# Side-chain swaps in a nanobody against a DUF4160 protein

How does a binder cover greasy side chains when charged groups and exposed backbone lie right beside them? Burying the hydrophobic surface is favorable, but any polar group that loses its water needs a new partner. That was the problem at this site on a DUF4160 domain-containing protein from Rhodobacterales.

Target sequence: MPVLVRLQYCVIAMYSNDHNPPHFHILGFDGREAEMRLANLEVAKGNVDRRAIKEAVAWAEPRLDKLKETWNDLQS

Starting nanobody (VHH): EVQLVESGGGLVQPGGSLRLSCTTSTSISNFFLMGWYRQAPGKQRELVASILRDGFPYYADSMKGRFTISRDNARNTVFLEMNNLTTEDTAVYYCNAVKYGRGLRQEQYWGQGTQVTVSS

Modelled complex:
């Protein structure tokens, strides 16, 4: 499981051979998880603490181009 | 077949300390995340602390500084050290383990719980 970063309220991961559309996973330390779409940085599935959502967006926004590259590489 | 067994609960006076243990039937290195939750009567179950496979701990805000979570891979055990207990800490404490199976499907396992009672 490729962890991209550990944040204060969550871990962000992106999986190989995952379903479309492009997304990453937000893994809460309380066992909840959510999927966030790369296209608009909105939660498409699941739920996690609001603070985890906020910091995931803040982390991902300046890295969107790299995240899209990472997605493409993982789905090859 | 995964079984989690908590121990170490009991009756303690305010200001006292307890150490909870959660022993698993399989290697704890198989779990992405393990943690302790608690549930007081009439309340929802809440996270106390959790620990990633690499040993990184997380604590709920209200537990900060009083509780310590740790893991011992050789004993297949996760510990919760609880200090400076108050009556508000009275609850059933549950061990939880999370792993991702084939196809990255999340699987969660729960113990039966251990009672902690803080009484003056």
């Amino acid at each position: 499981m490729p962890v991209l970063v550990r944040l204060q309220y969550c871990v962000i991961a992106m999986y190989s051979n995952d379903h479309n559309p492009p997304h990453f996973h937000i893994l809460g330390f309380d066992g909840r998880e959510a999927e966030m779409r790369l296209a608009n940085l909105e939660v498409a599935k699941g739920n996690v603490d609001r603070r985890a959502i906020k910091e995931a967006v803040a982390w991902a926004e300046p890295r969107l181009d790299k995240l899209k590259e990472t997605w493409n590489d993982l789905q090859s | 077949e995964v079984q989690l067994v908590e121990s170490g609960g009991g009756l303690v006076q305010p200001g006292g300390s307890l150490r909870l243990s959660c022993t698993t039937s399989t290697s704890i290195s198989n779990f992405f995340l393990m943690g302790w939750y608690r549930q007081a009567p009439g309340k929802q179950r809440e996270l106390v602390a959790s620990i990633l496979r690499d040993g990184f701990p997380y604590y709920a805000d209200s537990m900060k500084g009083r509780f310590t979570i740790s893991r011992d891979n050789a004993r297949n055990t996760v510990f919760l050290e609880m200090n400076n207990l108050t009556t508000e800490d009275t609850a059933v404490y549950y061990c939880n383990a999370v792993k991702y199976g084939r196809g990255l499907r999340q699987e969660q396992y729960w113990g039966q719980g251990t009672q902690v009672t803080v009484s003056s």

Numbering runs sequentially along each chain, with no antibody scheme. Each round was built on and compared with the best design so far, called the parent. All structures and effects here are model predictions, untested by experiment.

In the starting model, the binder's F32 and Y100 lay against target L27, while its L33, L52, F56 and Y58 gathered around target F29. Binder D54 and D61 formed salt bridges with target R6 and R51.

## Round 1: S50R

Against the target, the S50R form was predicted to perform worse than the parent. The CDR2 serine had hydrogen-bonded to the backbone of target F29, and the arginine variant could not be placed reliably. A long, charged side chain may be hard to accommodate beside that hydrophobic ring.

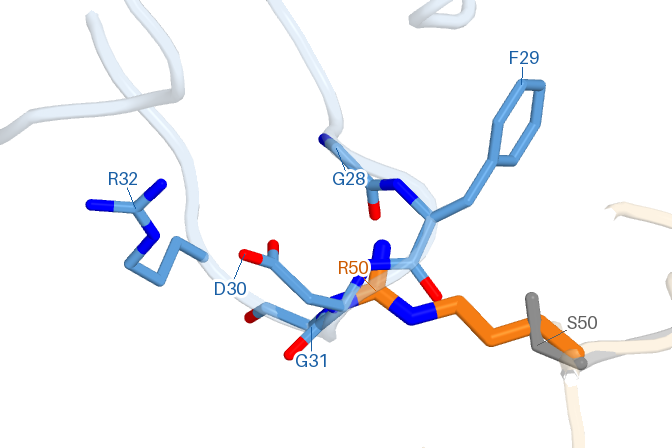
S50R laid onto the parent's pose near target F29 and D30, with the old side chain gray, the new one orange and target residues blue. Throughout, dashed lines are the polar contacts of just the one model drawn; the text counts only contacts that most of the models share.

## Round 2: R105G

With R105G introduced, the predicted affinity rose. Neither residue at this CDR3 position touched the target consistently, so the contacts did not explain the gain. Glycine may have let the loop bend more comfortably. This became the parent.

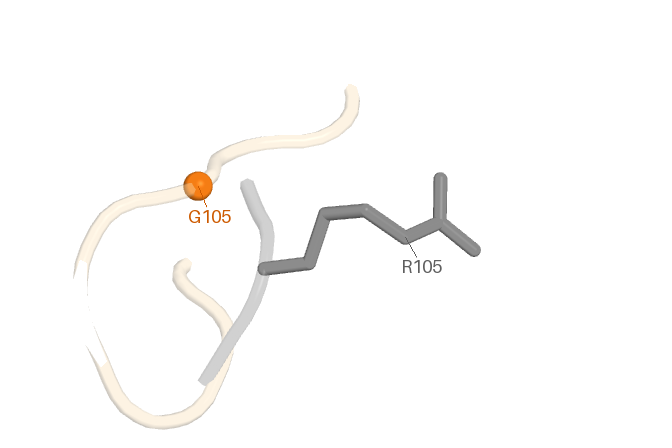
R105G, with no target residue close enough to be drawn.

## Round 3: Y100V

Y100V was likely detrimental to binding, relative to the parent. The CDR3 tyrosine had rested on target L27, whereas valine met target Y15 instead. A short, branched side chain probably could not replace the ring's broad surface.

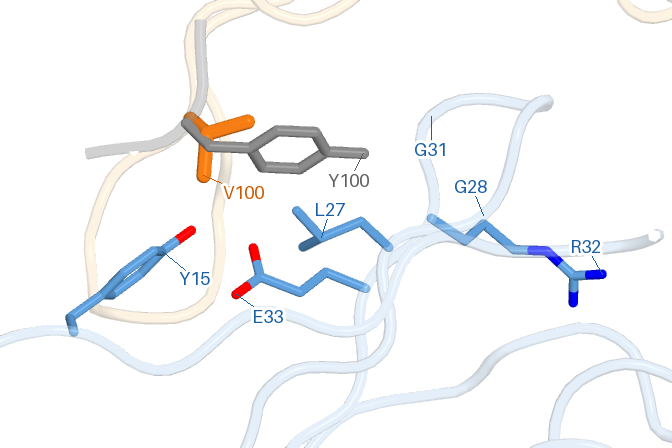
Y100V beside target Y15, L27 and E33.

## Round 4: F32V

When introduced into this binder, F32V sharply impaired predicted binding. The CDR1 phenylalanine had covered target M1, V11 and L27, and with valine no dependable pose emerged. Hydrophobicity alone was apparently insufficient without the reach to span that patch.

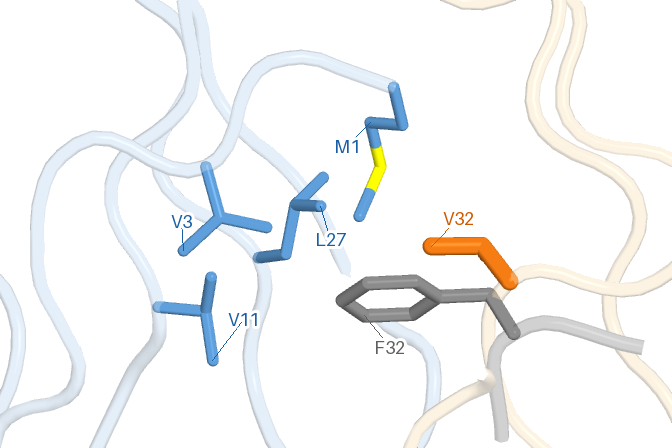
F32V facing target M1, V3, V11 and L27.

## Round 5: Y58E

The modelled interface after Y58E was much less stable. The CDR2 tyrosine had leaned against target F29, and the glutamate variant's position on the target was uncertain. The swap presumably traded useful aromatic contact for a charge that preferred water.

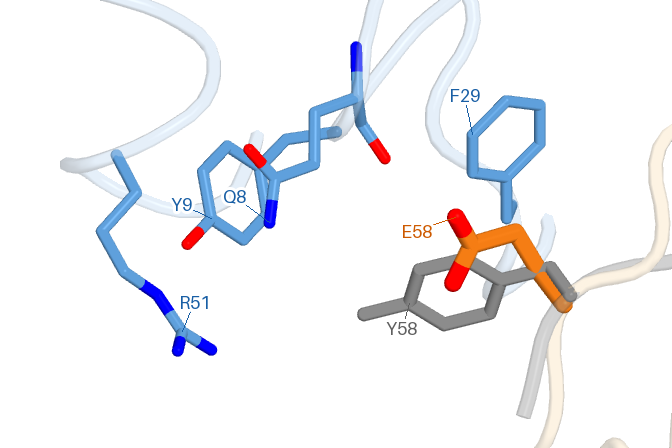
Y58E near target Q8, Y9, F29 and R51.

## Round 6: Q108E

Q108E left predicted affinity far below the parent's. The CDR3 glutamine had hydrogen-bonded to the backbone of target G31, and the variant gave no trustworthy complex. Glutamate has nearly the same shape but cannot donate a hydrogen bond, and repulsion from target D30 or E33 may have added to the cost.

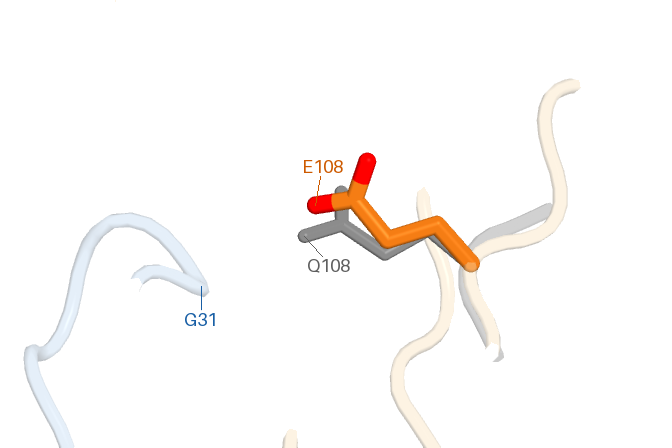
Q108E beside target G31.

## Round 7: F56D

Against the target, the F56D form was predicted to perform far worse than the parent. The CDR2 ring had lain against target R6, and the aspartate variant had no well-defined pose. An acid near arginine sounds attractive, but an aromatic face also suits arginine's flat, charged end and offers far more surface.

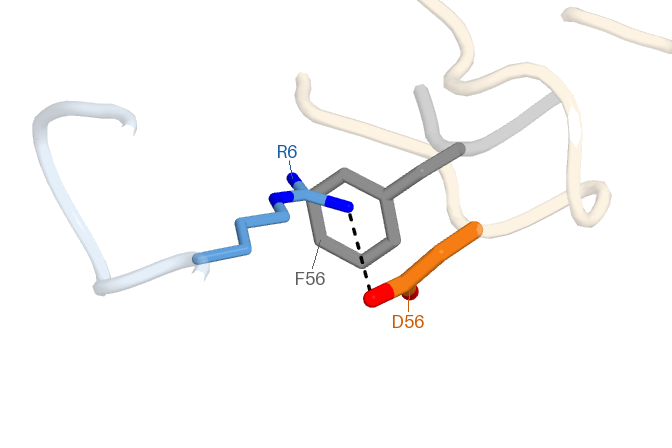
F56D beside target R6.

## Round 8: Q106S

With Q106S introduced, the computed affinity rose. The CDR3 glutamine had hydrogen-bonded to the backbone of target G31, while serine bonded to target E33. Elsewhere, binder Y100 gained a hydrogen bond to the backbone of target G28, and binder R102 settled against target Y15. The shorter side chain may have helped the whole loop seat itself. The swap was carried forward.

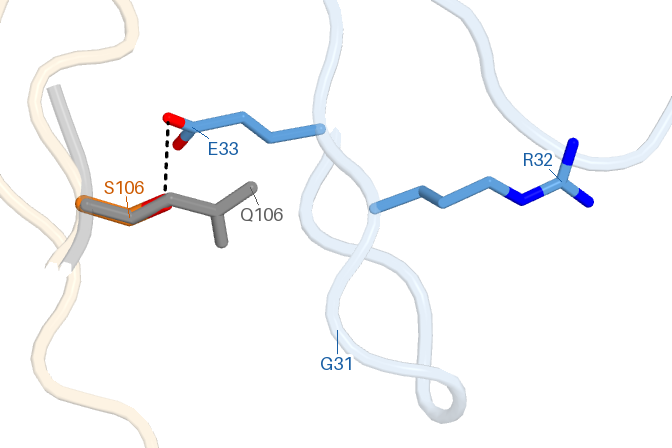
Q106S near target G31, R32 and E33.

## Round 9: S50F

S50F was likely neutral for binding. The serine's hydrogen bond to the backbone of target F29 gave way to nonpolar contact with the same residue. Binder F32 also reached F29, binder Y58 bonded to the backbone of target L7, and binder Y100 met target R32.

In exchange, binder Y37 and L47 lost target D30, and binder L52 lost target V11. Gains and losses seemed to cancel, so serine stayed. Since a ring was tolerated, bulk alone probably did not explain S50R.

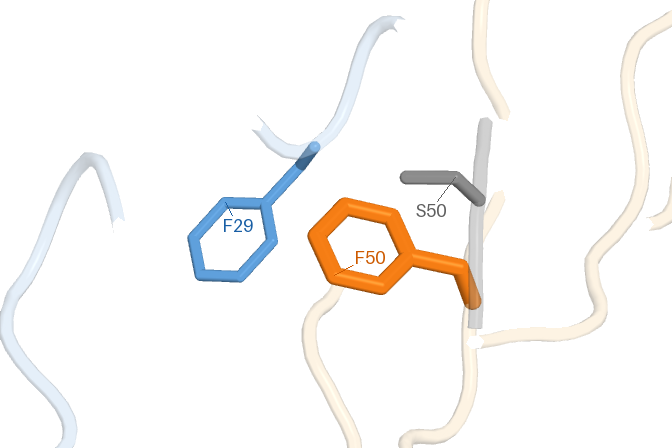
S50F beside target F29.

## Round 10: D54W

When introduced into this binder, D54W greatly weakened predicted binding. The CDR2 aspartate had formed a salt bridge with target R6, and the tryptophan variant could not be positioned with confidence. Losing the charge pair, adding a large ring, or both could have been responsible.

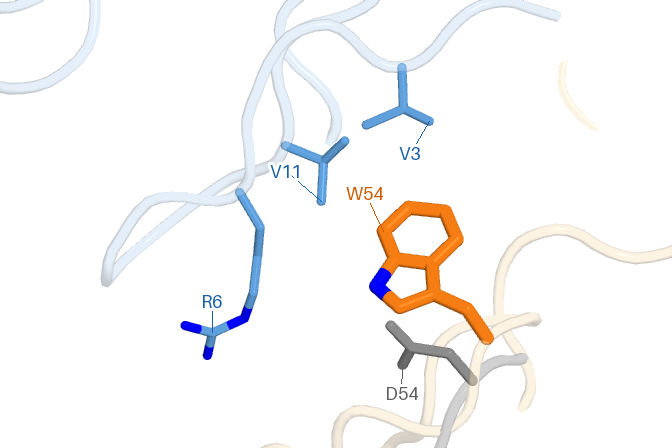
D54W near target V3, R6 and V11.

## Round 11: Y100F

The modelled interface after Y100F was plausibly more stable. Phenylalanine kept the ring's contacts with target L27, G31 and E33 but gave up the hydrogen bonds to the backbone of target G28 and R32. Binder R102 also reached target D18.

Those hydrogen bonds may not have repaid the cost of pulling a hydroxyl out of water. Together with Y100V, this suggested that the ring was what mattered. F100 joined the parent.

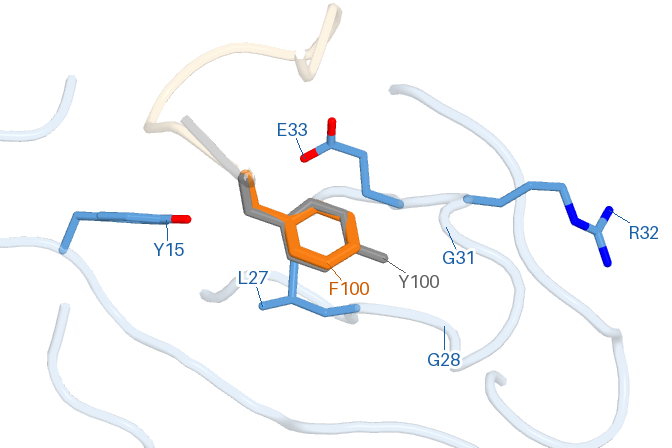
Y100F among target L27, G28, G31, R32 and E33.

## Round 12: G101R/G105N

G101R/G105N lifted predicted affinity above the parent's. Both CDR3 positions stayed at the fringe, with 101 grazing target Y15 and E33, and 105 only brushing E33. The new contacts came from binder L104, which now lay against target A34 and E35. Replacing the glycines may have steadied the loop, but neither swap could be credited alone. Both were kept.

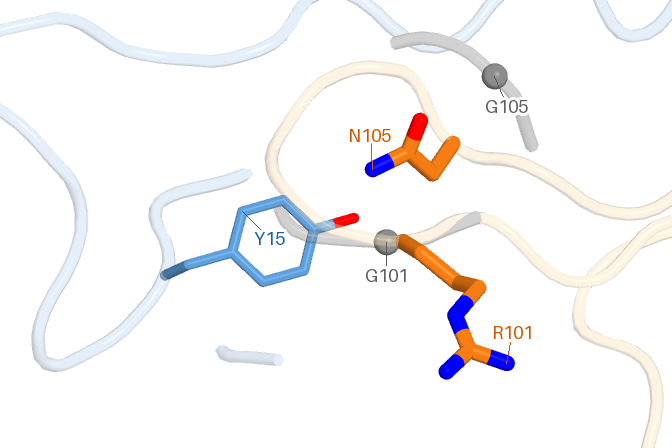
G101R/G105N, with target Y15 drawn nearby.

## Round 13: L33I

Against the target, the L33I form was predicted to perform worse than the parent. Both isomers touched target F29 from CDR1, and binder V98 gained contact with target G31. However, binder L52 lost target V11 and binder F56 lost F29. Branching closer to the backbone may have nudged the neighboring CDR2 residues out of register.

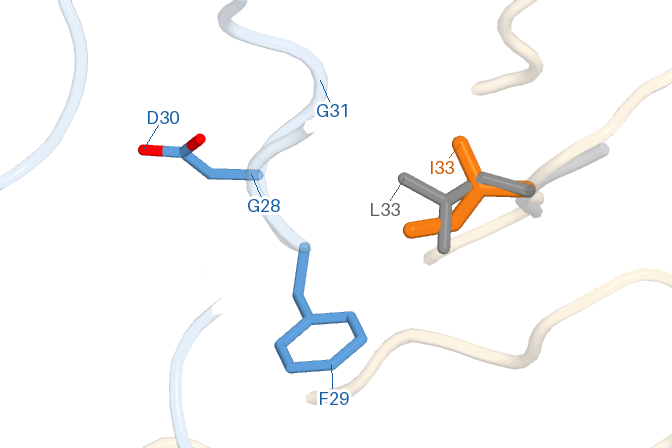
L33I near target G28, F29, D30 and G31.

## Round 14: F100L/R101A

With F100L/R101A introduced, the predicted affinity fell. In CDR3, leucine kept target L27 and picked up M1 but lost the ring's contacts with G31 and E33. Alanine, like arginine, only skimmed target Y15 and E33. The backbone of binder S106 gained a hydrogen bond to target E33, while binder F32 lost target V3. Losing the ring would fit the Y100V result, though R101A may have shared the blame.

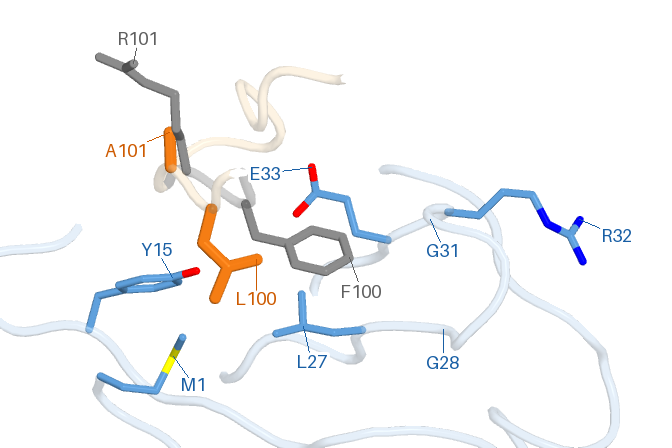
F100L/R101A near target M1, Y15, L27, G31 and E33.

## Round 15: L33I/F56D

L33I/F56D was likely detrimental to binding. Isoleucine still touched target F29, and binder V98 again met target G31. This time D56 did form a salt bridge with target R6, replacing the ring's contacts with R6 and F29. Each swap had already fared poorly alone, F56D in an earlier parent, and the new charge pair was apparently not enough to rescue the combination.

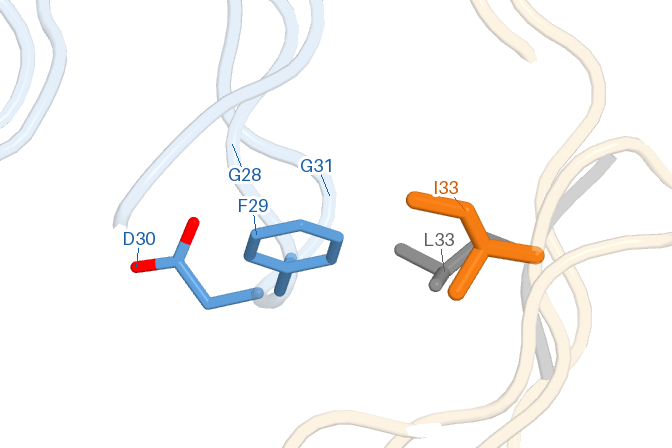
The L33I swap of this pair, near target G28, F29, D30 and G31.

## Round 16: G103Q

When introduced into this binder, G103Q had essentially no effect on predicted binding. The CDR3 glycine had been in only faint contact with target H25 and E35. Glutamine reached target H19, and the backbone of binder F100 gained a hydrogen bond to target Y15. The added contacts brought no clear benefit, so glycine stayed.

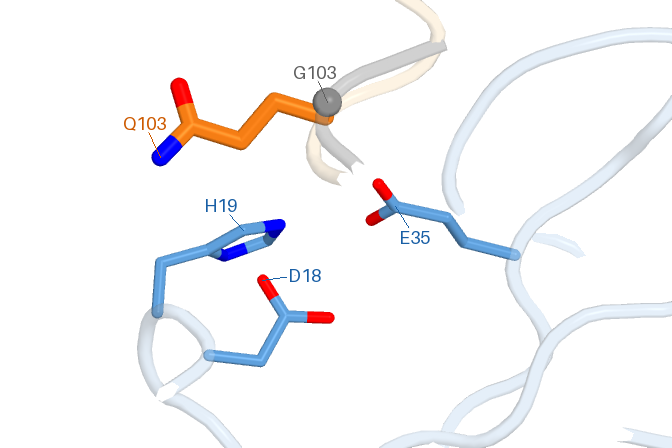
G103Q near target D18, H19 and E35.

## The resulting design

The best design overall came from round 12 and carried Y100F/G101R/R105N/Q106S relative to the start, all in CDR3. It was predicted to bind far better than the starting nanobody, with a confidently modelled interface.

Final sequence: EVQLVESGGGLVQPGGSLRLSCTTSTSISNFFLMGWYRQAPGKQRELVASILRDGFPYYADSMKGRFTISRDNARNTVFLEMNNLTTEDTAVYYCNAVKFRRGLNSEQYWGQGTQVTVSS

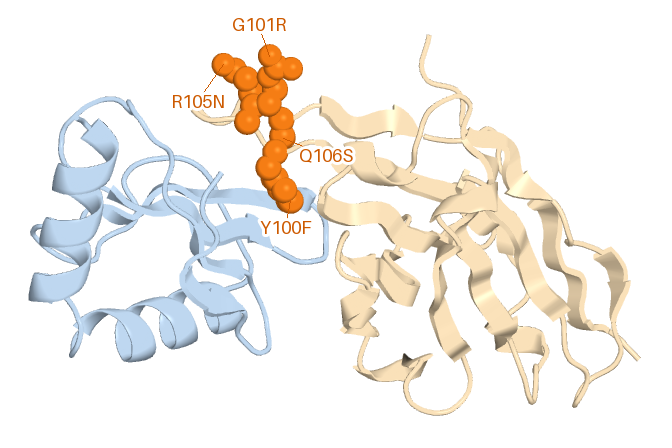
The final complex, with the target pale blue, the binder pale orange and side chains that differ from the start as orange spheres.

## What this target wants from a binder

The predictions favored aromatic rings on the hydrophobic surface. Binder F32 covered target M1, V3, V11 and L27, and binder F100 lay over target L27, G31 and E33, doing better without a hydroxyl. Target F29 was surrounded by binder L33, L52, F56 and Y58, with leucine preferred to isoleucine at 33.

Around that core, the models favored specific polar partners: binder D54 for target R6, a neutral Q108 for the backbone of target G31, and a small S106 for target E33. Binder R102 hydrogen-bonded to the backbone of target S16 and N17, and binder L104 rested along target E33 to E35 and K45, though neither position was varied. Positions 50 and 103 tolerated phenylalanine and glutamine, respectively, without gain.

The predictions argued against shrinking the rings at binder positions 32 and 100, placing acids at 56, 58 or 108, and introducing arginine at 50 or tryptophan at 54.